# Design review: a nanobody against Bacteroidota AlkB

Target, the alpha-ketoglutarate-dependent dioxygenase AlkB from Bacteroidota: MSEPSTESPLSAANIHLWKSFYKHEVAVSYLGYFLQLPNLRQGEVQLFGKTYPTPRLEAFFGEAGLSYSYSNQRFNALPWCPILSEIRDAVEQTTQHSFNAVLVNLYRNGADSNGWHADNEAELGEDPVIASLSFGAARKFHLKTNTGNKTVKILLEHGDLLLMGSGVQREWKHCIPKSPKVTTPRINLTFRKIIIK

Starting nanobody (VHH): EVQLVESGGGLVQTGDSLRLSCAASGSISSRSAMAWFRQAPGKQRELVARVDYQDSTNYADFAKVRFTISRDTAKQTVYLQMSSLRPEDTAVYYCAVFQGRYLYWGQGTQVTVSS

Co-folded model of the target and the binder:
Amino acid sequence: MSEPSTESPLSAANIHLWKSFYKHEVAVSYLGYFLQLPNLRQGEVQLFGKTYPTPRLEAFFGEAGLSYSYSNQRFNALPWCPILSEIRDAVEQTTQHSFNAVLVNLYRNGADSNGWHADNEAELGEDPVIASLSFGAARKFHLKTNTGNKTVKILLEHGDLLLMGSGVQREWKHCIPKSPKVTTPRINLTFRKIIIK
Amino acid sequence: EVQLVESGGGLVQTGDSLRLSCAASGSISSRSAMAWFRQAPGKQRELVARVDYQDSTNYADFAKVRFTISRDTAKQTVYLQMSSLRPEDTAVYYCAVFQGRYLYWGQGTQVTVSS
């Protein structure tokens, strides 16, 4: 009686994972679309008074008039397109949460990454819920608690949906570490609700 | 109940053109995307082309130059114009509708390209 539940530590933290939320054929068609997006840009972060390129490409979509700030960089929302609306609707139906924006991330290969952080910008409110879809190359996704020594490691694969529910962004940080063996791209869609005053 | 009926397949020679049609009967959302996939013997089913209700298209690399997808939303019909056919295009071609998280499939139509 020592077999752990594959979702026990995740469920206790209000983190939920749907493996192959999109089956292979749907996921491949969406990957192909997003890899051809003309709007993907390498952003910048400012650290210690210096500007560095982000280790990934990004595009931001959402309701008209929305903007989003991250690491002193502002993203103005591009309008929803049919594919993103289809995906948002499916994600909302499954998670029972609503989202008004999505950040599209391209990790070109394993040299691209996202350092330890929480999605806790003021525009997201005090207790944001974040839904994350993955397409393409599998990448490691690590979470750790802010104050404890608890860690969780997930492999996010083609078509997977991850929900970080209430409490997660307050109590945990997460990252996509570099992975030198990965030579093919990953697209991530990070759905969020931006608070409108 | 939605039924997808493909037509236009057949045996052709290298270099020929073919036009595939697929009509959906029954109720599909006017916002559902439609697509063509193909499956050669012993291979996985692969996307050929997809078109959404705003006529935005997405093609597999092998199809970008030689194939054209289009749709007639009023008739609930999707077309695949294939030109410069090659023996490696030999496959069963399936019509599909994107509905929710899933694809719904027709029965398929055989395309055979002889050298």

The site was largely helical. One side ran from the target's loop residues Phe21 and Tyr22 through His24 to Tyr33, and the other from Pro82 to Thr94. The nanobody's CDR2 lay over target Pro82, Ile83 and Glu86, while CDR3 reached target Phe21, Val26 and Ala90. Framework residues Phe37 and Leu47 rested on target Glu25 and Ser29. Numbering is sequential along each chain, not an antibody scheme.

Every structure and every effect on binding described here was computed, not measured. Each variant was built on and compared with the reference, meaning the best design up to that point. All mutations are in the nanobody.

## CDR2 and CDR3 across the helices

Tyr53→Phe, in CDR2, greatly reduced predicted binding. The tyrosine had rested against target Pro82, and the variant could not be placed reliably. Phenylalanine keeps the ring and lacks only the hydroxyl, so the contacts do not explain the loss.

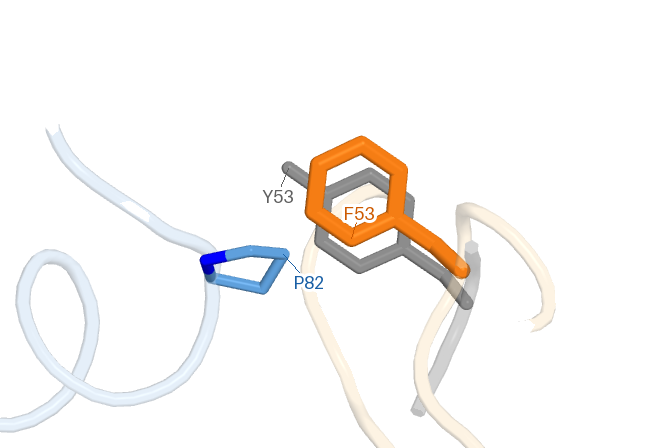
Tyr53→Phe beside target Pro82, with the old side chain in gray, the new one in orange and target residues in blue. In every panel, a dashed line is a polar contact in that particular model; the description keeps to bonds found in a majority of the models.

With Arg50→Gly in CDR2 and Phe98→Leu, Arg101→Ala and Tyr102→Met in CDR3, the nanobody was expected to be a far weaker binder. Arg50 had formed a salt bridge with target Glu86, and Phe98 had covered target Val26, Ser29 and Tyr30. Arg101 had hydrogen-bonded to the backbone of target Phe21, while Tyr102 only grazed Val26. No dependable complex emerged, and no single mutation could be blamed.

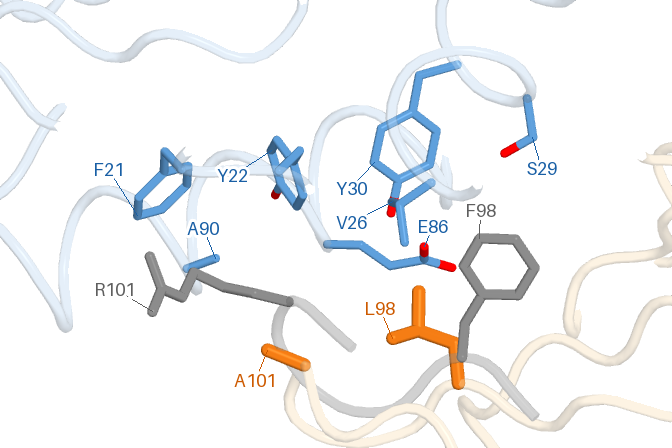
Arg101→Ala and Phe98→Leu laid onto the earlier pose, near target Phe21, Val26 and Tyr30.

Tyr53→Phe paired with Arg101→Ala also underperformed badly in silico, leaving no settled pose. Arg101 had lain along target Phe21, Tyr22 and Ala90, a span alanine cannot cover. Since Tyr53→Phe was damaging alone, however, this said little about the alanine.

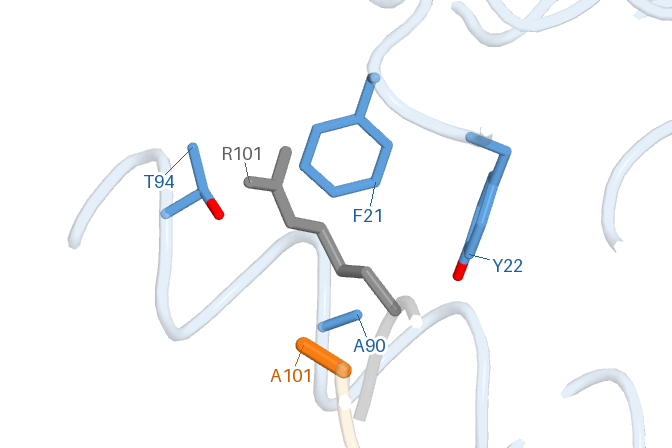
Arg101→Ala laid onto the earlier pose, beside target Phe21, Tyr22 and Ala90.

Arg31→Lys in CDR1, with Leu103→Glu in CDR3, made the nanobody much less likely to bind, by the model. Arg31 had only brushed target Glu86, whereas Leu103 had sat against target Glu25 and Val26. The new pose was uncertain, but a carboxylate beside an acid and a hydrophobic side chain is a plausible liability.

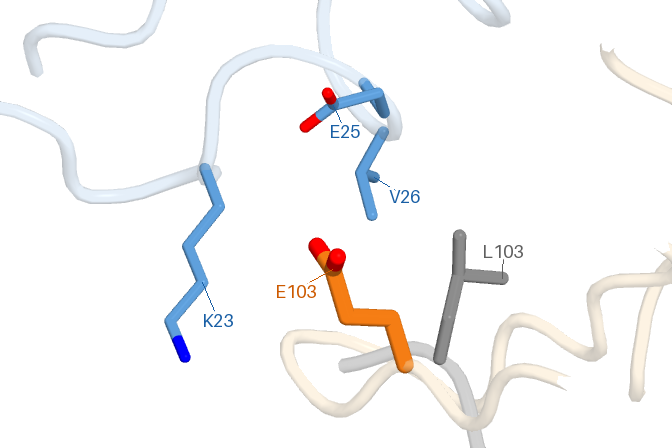
Leu103→Glu next to target Lys23, Glu25 and Val26.

For Ser56→Glu in CDR2, predicted binding was much weaker. The serine had no lasting contact with the target, yet its replacement left the docking unresolved. No lost interaction accounts for this.

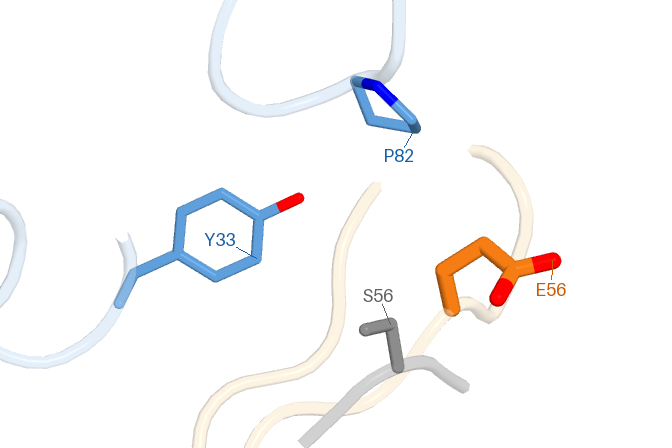
Ser56→Glu near target Tyr33 and Pro82.

A variant combining Ala33→Pro in CDR1 with Tyr53→Asn, Phe98→Tyr and Leu103→Val was expected to be a weaker binder. Position 33 still only skimmed target Glu86, and Asn53 scarcely reached target Pro82. Tyr98 and Val103 both kept target Val26, but the former lost Ser29 and Tyr30 and the latter Glu25. Nanobody Asn58 also left target Tyr33, and Arg101 left target Tyr22. Thinner packing across the site probably explains the decline.

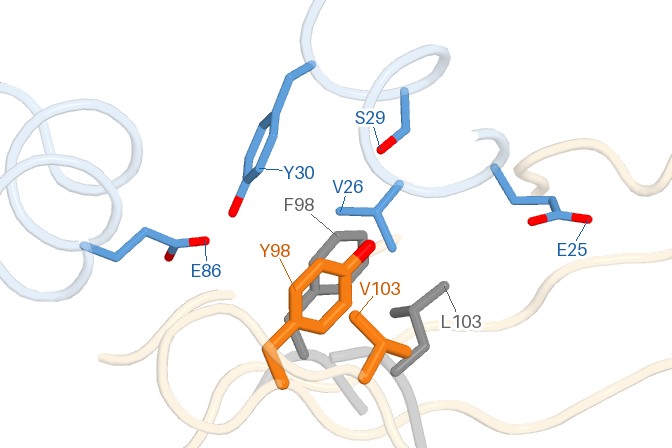
Phe98→Tyr and Leu103→Val against target Glu25, Val26, Ser29 and Tyr30.

Predicted binding was sharply reduced by Arg50→Leu with Arg101→Val, and no credible pose remained. These hydrophobic side chains can supply neither Arg50's salt bridge to target Glu86 nor Arg101's hydrogen bond to target Phe21, though the two effects could not be separated.

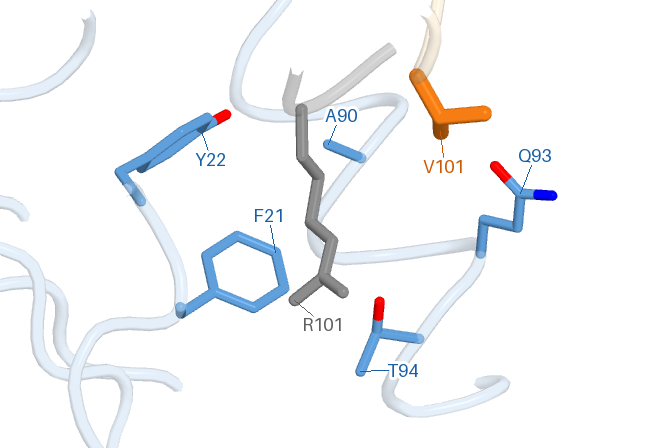
Arg101→Val laid onto the earlier pose, near target Phe21, Tyr22 and Ala90.

The combination of Arg50→Gly, Phe98→Tyr, Arg101→Ala and Leu103→Ile underperformed by a wide margin in silico. It altered the packing residues over target Val26, shortened the side chain facing target Phe21 and again removed the partner of target Glu86. With no trustworthy pose, that missing charge was only a suspect.

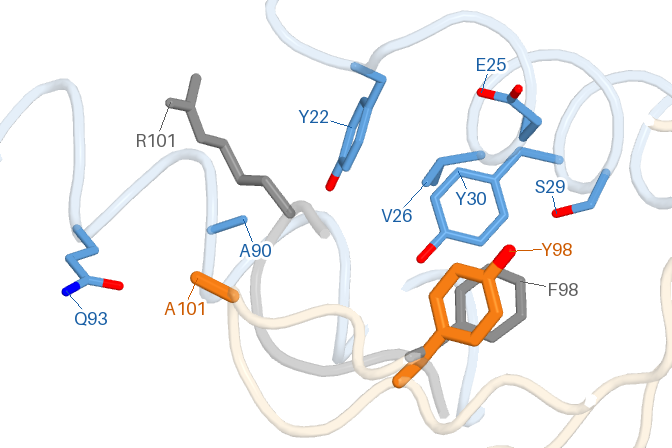
Arg101→Ala and Phe98→Tyr laid onto the earlier pose, near target Tyr22, Val26 and Ala90.

Asp52→Pro, Tyr53→Asp, Phe98→Asp and Leu103→Val together were far less likely to bind, by the model, which found no convincing placement. Positions 52 and 53 had contacted target Pro82, and 98 and 103 target Val26. Trading aromatic rings for acids probably suited neither patch, and proline may have strained CDR2.

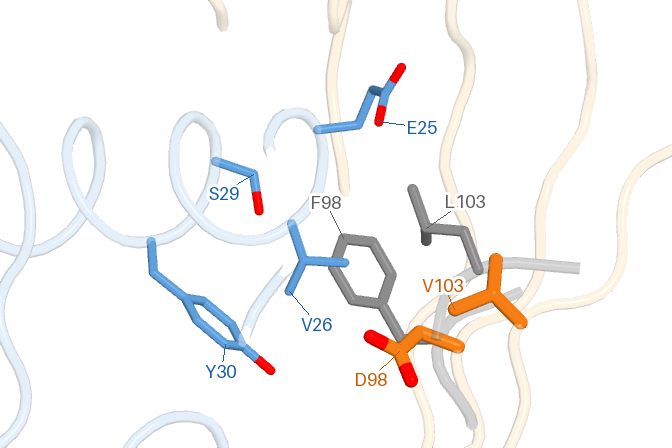
Phe98→Asp and Leu103→Val laid onto the earlier pose, beside target Glu25, Val26, Ser29 and Tyr30.

## CDR3 between target Phe21 and Gln93

Arg101→Ala with Leu103→Ile improved predicted binding, and this variant became the reference. The pose shifted. Ala101 gave up the arginine's hydrogen bond to target Phe21, packed against target Ala90 and Gln93, and made a backbone hydrogen bond to Gln93. Ile103 stayed on target Val26 and exchanged Glu25 for Tyr22.

Elsewhere, nanobody Arg31 gained a salt bridge with target Asp89, at the price of nearing the like-charged Arg88. Framework Arg45 met target Glu25, while Asn58 lost target Tyr33. A smaller residue at 101 may have let the loop settle closer. Both mutations had appeared earlier alongside Arg50→Gly and Phe98→Tyr, which pointed to that other pair as the trouble there.

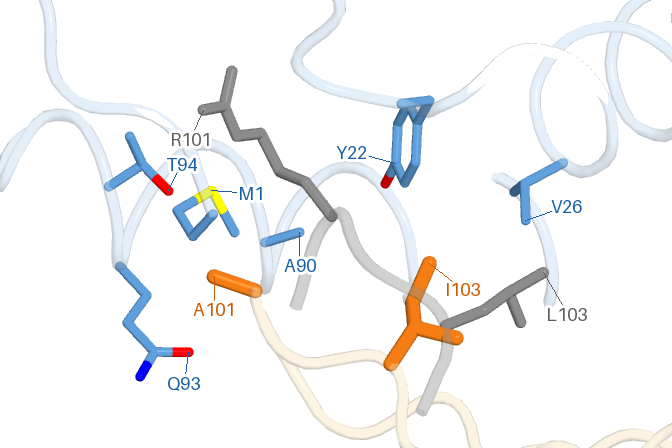
Arg101→Ala and Leu103→Ile near target Tyr22, Val26, Ala90 and Gln93, with the old binder laid onto the new pose.

## CDR2 around target Pro82 and Glu86

Tyr53→Phe, Gln54→Ala, Ser56→Glu and Tyr102→Arg together outperformed the reference in silico and replaced it. Phe53 kept the tyrosine's contacts with target Pro82 and Glu86 and added Ser85. Ala54 mostly withdrew from Pro82, while Glu56 newly leaned on it. Position 102 went from grazing target Met1 and Gln93 to having no stable contact. Nanobody Ala101 lost its packing on Gln93, and Asp52 came close to the like-charged target Glu86.

Broader coverage around Pro82 may have helped, though no mutation was isolated. Tyr53→Phe and Ser56→Glu had each been very harmful alone in the starting design, so their effects appeared to depend on the pose or on neighbouring residues.

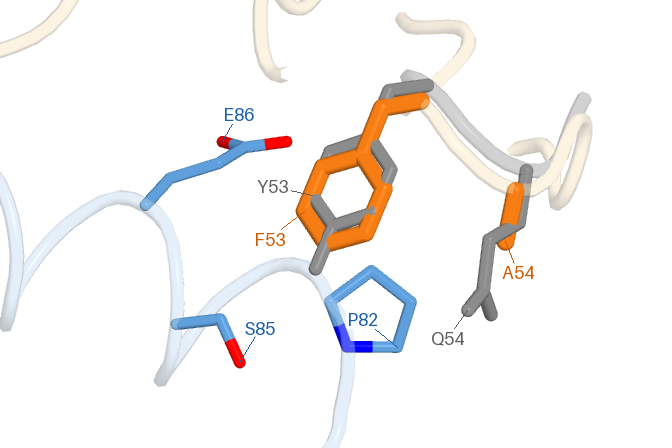
Tyr53→Phe and Gln54→Ala beside target Pro82, Ser85 and Glu86.

With Asp52→Ser, predicted binding was stronger again, and the mutation was carried into the reference. The aspartate had packed on target Pro82 with its charge close to Glu86, whereas serine only lightly touched either. Nanobody Phe53 gained a backbone hydrogen bond to Glu86 and Asn58 regained target Tyr33, although Gln44 lost its packing against target His24. Relief of repulsion between the acids is the likeliest explanation.

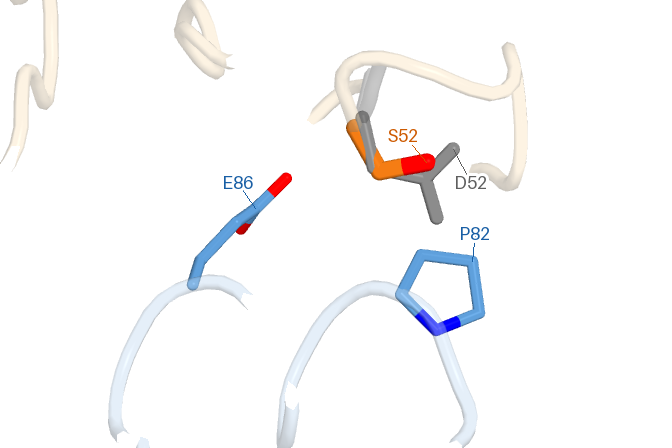
Asp52→Ser next to target Pro82 and Glu86.

Phe53→Thr was expected to be a much weaker binder and yielded no reliable complex. Phe53 had spanned target Pro82, Ser85 and Glu86. A short, branched side chain probably could not cover that surface or hold the backbone in place for its hydrogen bond.

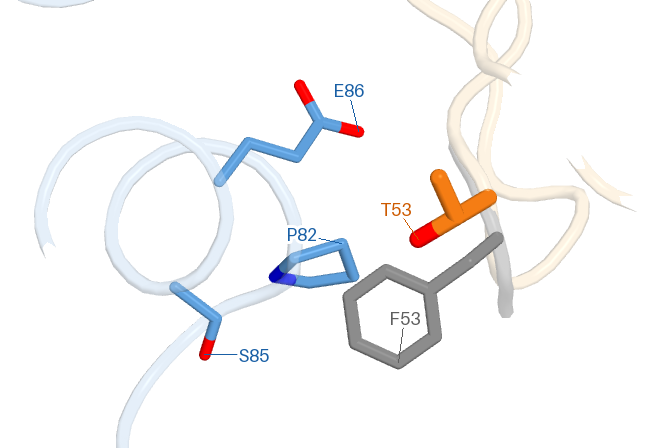
Phe53→Thr against target Pro82, Ser85 and Glu86.

Predicted binding was heavily reduced when Arg50→Leu, Glu56→Tyr, Gln99→Thr and Ile103→Asp were combined. In the reference, Arg50 hydrogen-bonded to target Tyr30, packed on Ile83 and paired with Glu86. Glu56 touched target Pro82, Gln99 in CDR3 skimmed target Gln93, and Ile103 sat on target Val26. The variant had no clear pose; losing the salt bridge and putting an acid against valine were both plausible causes.

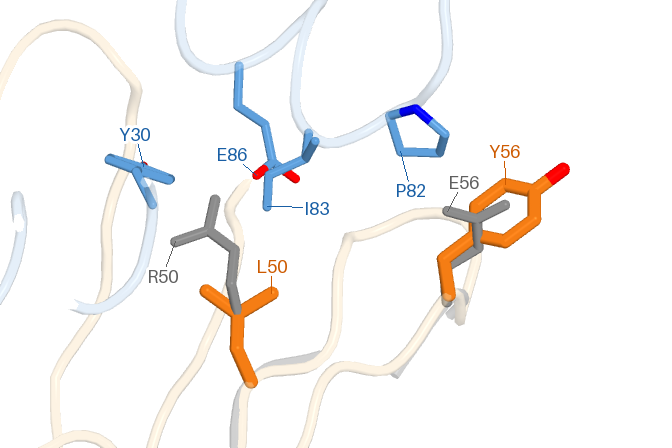
Arg50→Leu and Glu56→Tyr laid onto the earlier pose, near target Tyr30, Pro82, Ile83 and Glu86.

## The surface around target Ala90

The reversion Ala101→Arg made the nanobody far less likely to bind, by the model. Arginine recovered its hydrogen bond to the target Phe21 backbone and its packing on Tyr22, but lost the alanine's contact with Ala90 and backbone bond to Gln93. Nanobody Phe53 lost target Ser85 and its bond to Glu86, and Gln44 its bond to target His24. New contacts from nanobody Asp61 to target Gln36 and Phe98 to target Ser29 did not compensate. This single mutation showed that alanine was favored here, probably because a long side chain disturbs the wider interface.

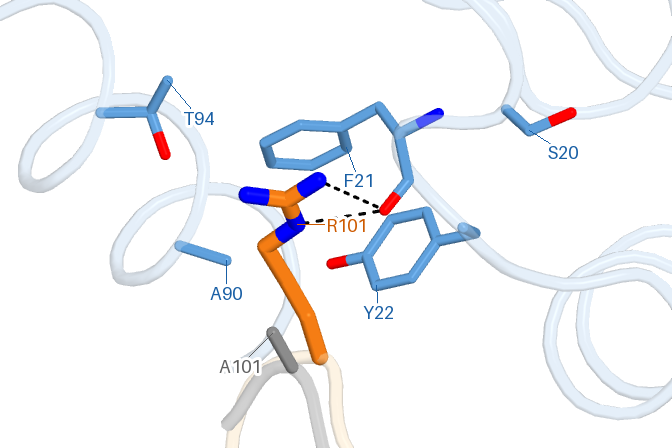
Ala101→Arg near target Phe21, Tyr22 and Ala90, with the old binder laid onto the new pose.

Ala54→Ile with Ala101→Phe gave much weaker predicted binding. Ile54 still touched target Pro82. Phe101 kept target Ala90 and the backbone bond to Gln93, and packed on Gln93 in place of Phe21. The pose moved, however: nanobody Arg50 left target Ile83, and Phe53 lost both target Ser85 and its bond to Glu86. Added bulk at either position may have unseated CDR2.

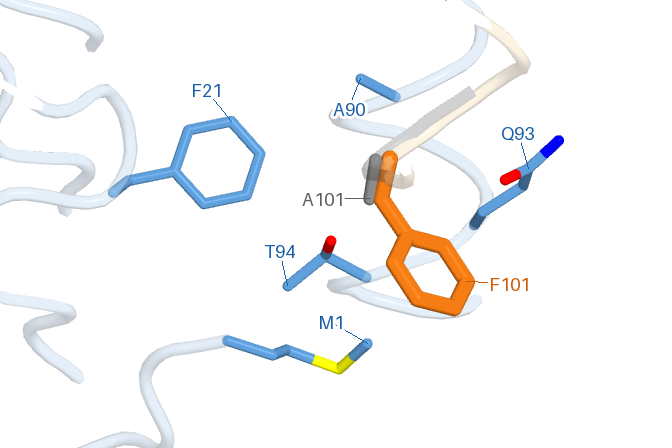
Ala101→Phe among target Phe21, Ala90, Gln93 and Thr94.

## Arginines facing target Asp89 and Glu86

Arg31→Phe underperformed severely in silico and could not be docked with confidence. Phenylalanine removed the repulsion from target Arg88, but also the salt bridge to target Asp89. The attraction apparently mattered more on this charged surface.

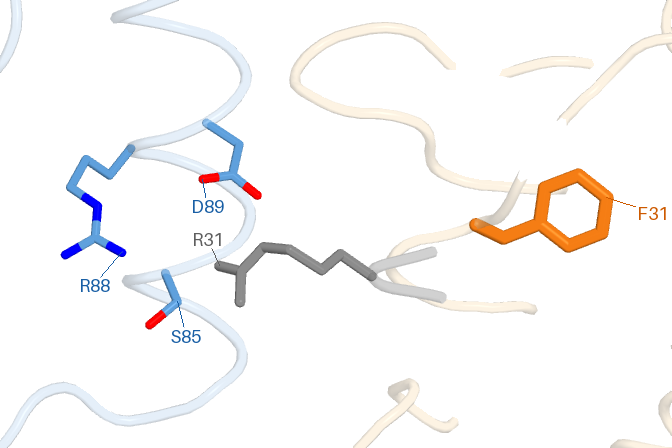
Arg31→Phe laid onto the earlier pose, beside target Ser85, Arg88 and Asp89.

Arg50→Ile with Phe98→Asp was expected to be a far weaker binder. The nanobody took a different pose. Ile50 lay against target Leu47, Phe48 and Tyr52 instead of Tyr30, Ile83 and Glu86. Asp98 left target Val26 for Phe48, hydrogen-bonding to its backbone. Removing a charged anchor and a hydrophobic one together probably left too little to hold the original site.

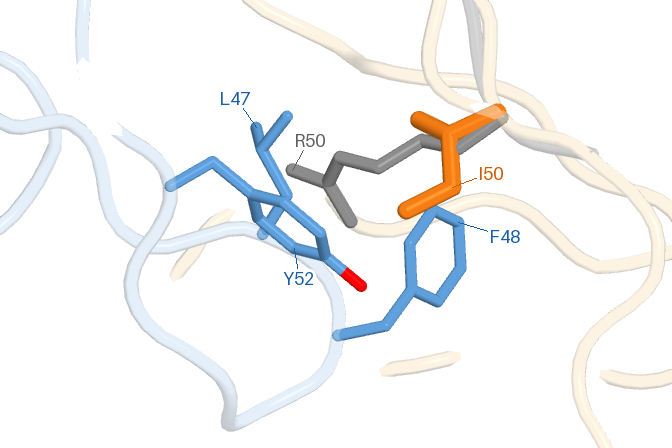
Arg50→Ile near target Leu47, Phe48 and Tyr52, with the old binder laid onto the new pose.

## What the target favors

The best design was the reference established by Asp52→Ser, which also carried Tyr53→Phe, Gln54→Ala, Ser56→Glu, Arg101→Ala, Tyr102→Arg and Leu103→Ile. Its predicted binding was far stronger than that of the start, and its interface was modelled with confidence.

Its sequence: EVQLVESGGGLVQTGDSLRLSCAASGSISSRSAMAWFRQAPGKQRELVARVSFADETNYADFAKVRFTISRDTAKQTVYLQMSSLRPEDTAVYYCAVFQGARIYWGQGTQVTVSS

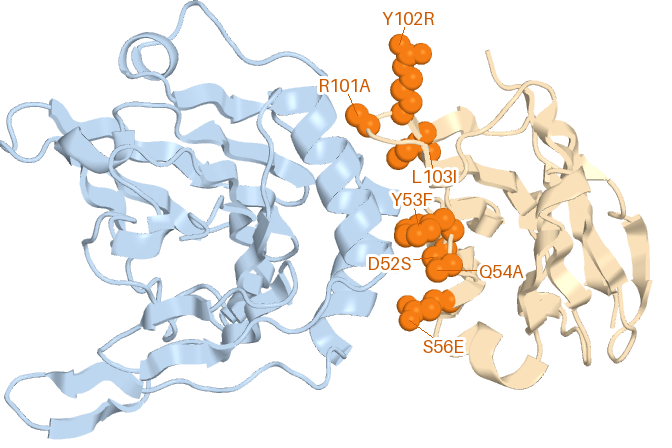
The whole final complex, with the target pale blue, the nanobody pale orange and side chains that differ from the start as orange spheres.

The predictions favored positive charge opposite the target's acids: nanobody Arg31 at Asp89 and Arg50 at Glu86. Every variant lacking Arg50 did much worse, although it was never mutated alone. They also favored an aromatic ring at nanobody position 53 over target Pro82 and Ser85, with a small, neutral residue at 52.

In CDR3, the model preferred alanine at 101, close to target Ala90 and with its backbone bonded to Gln93. Hydrophobic Phe98 and Ile103 covered target Val26, though evidence for them came only from combined mutations. Framework Phe37, Arg45 and Trp105 around target Glu25, Gln44 at target His24 and Leu47 at target Ser29 supported the interface but were never varied.

The predictions argued against acids at nanobody positions 52, 98 and 103, short side chains at 53, loss of either anchoring arginine and, in this pose, bulk at 101. These preferences depended on context, since mutations that were harmful alone in the starting design ended up in the best one.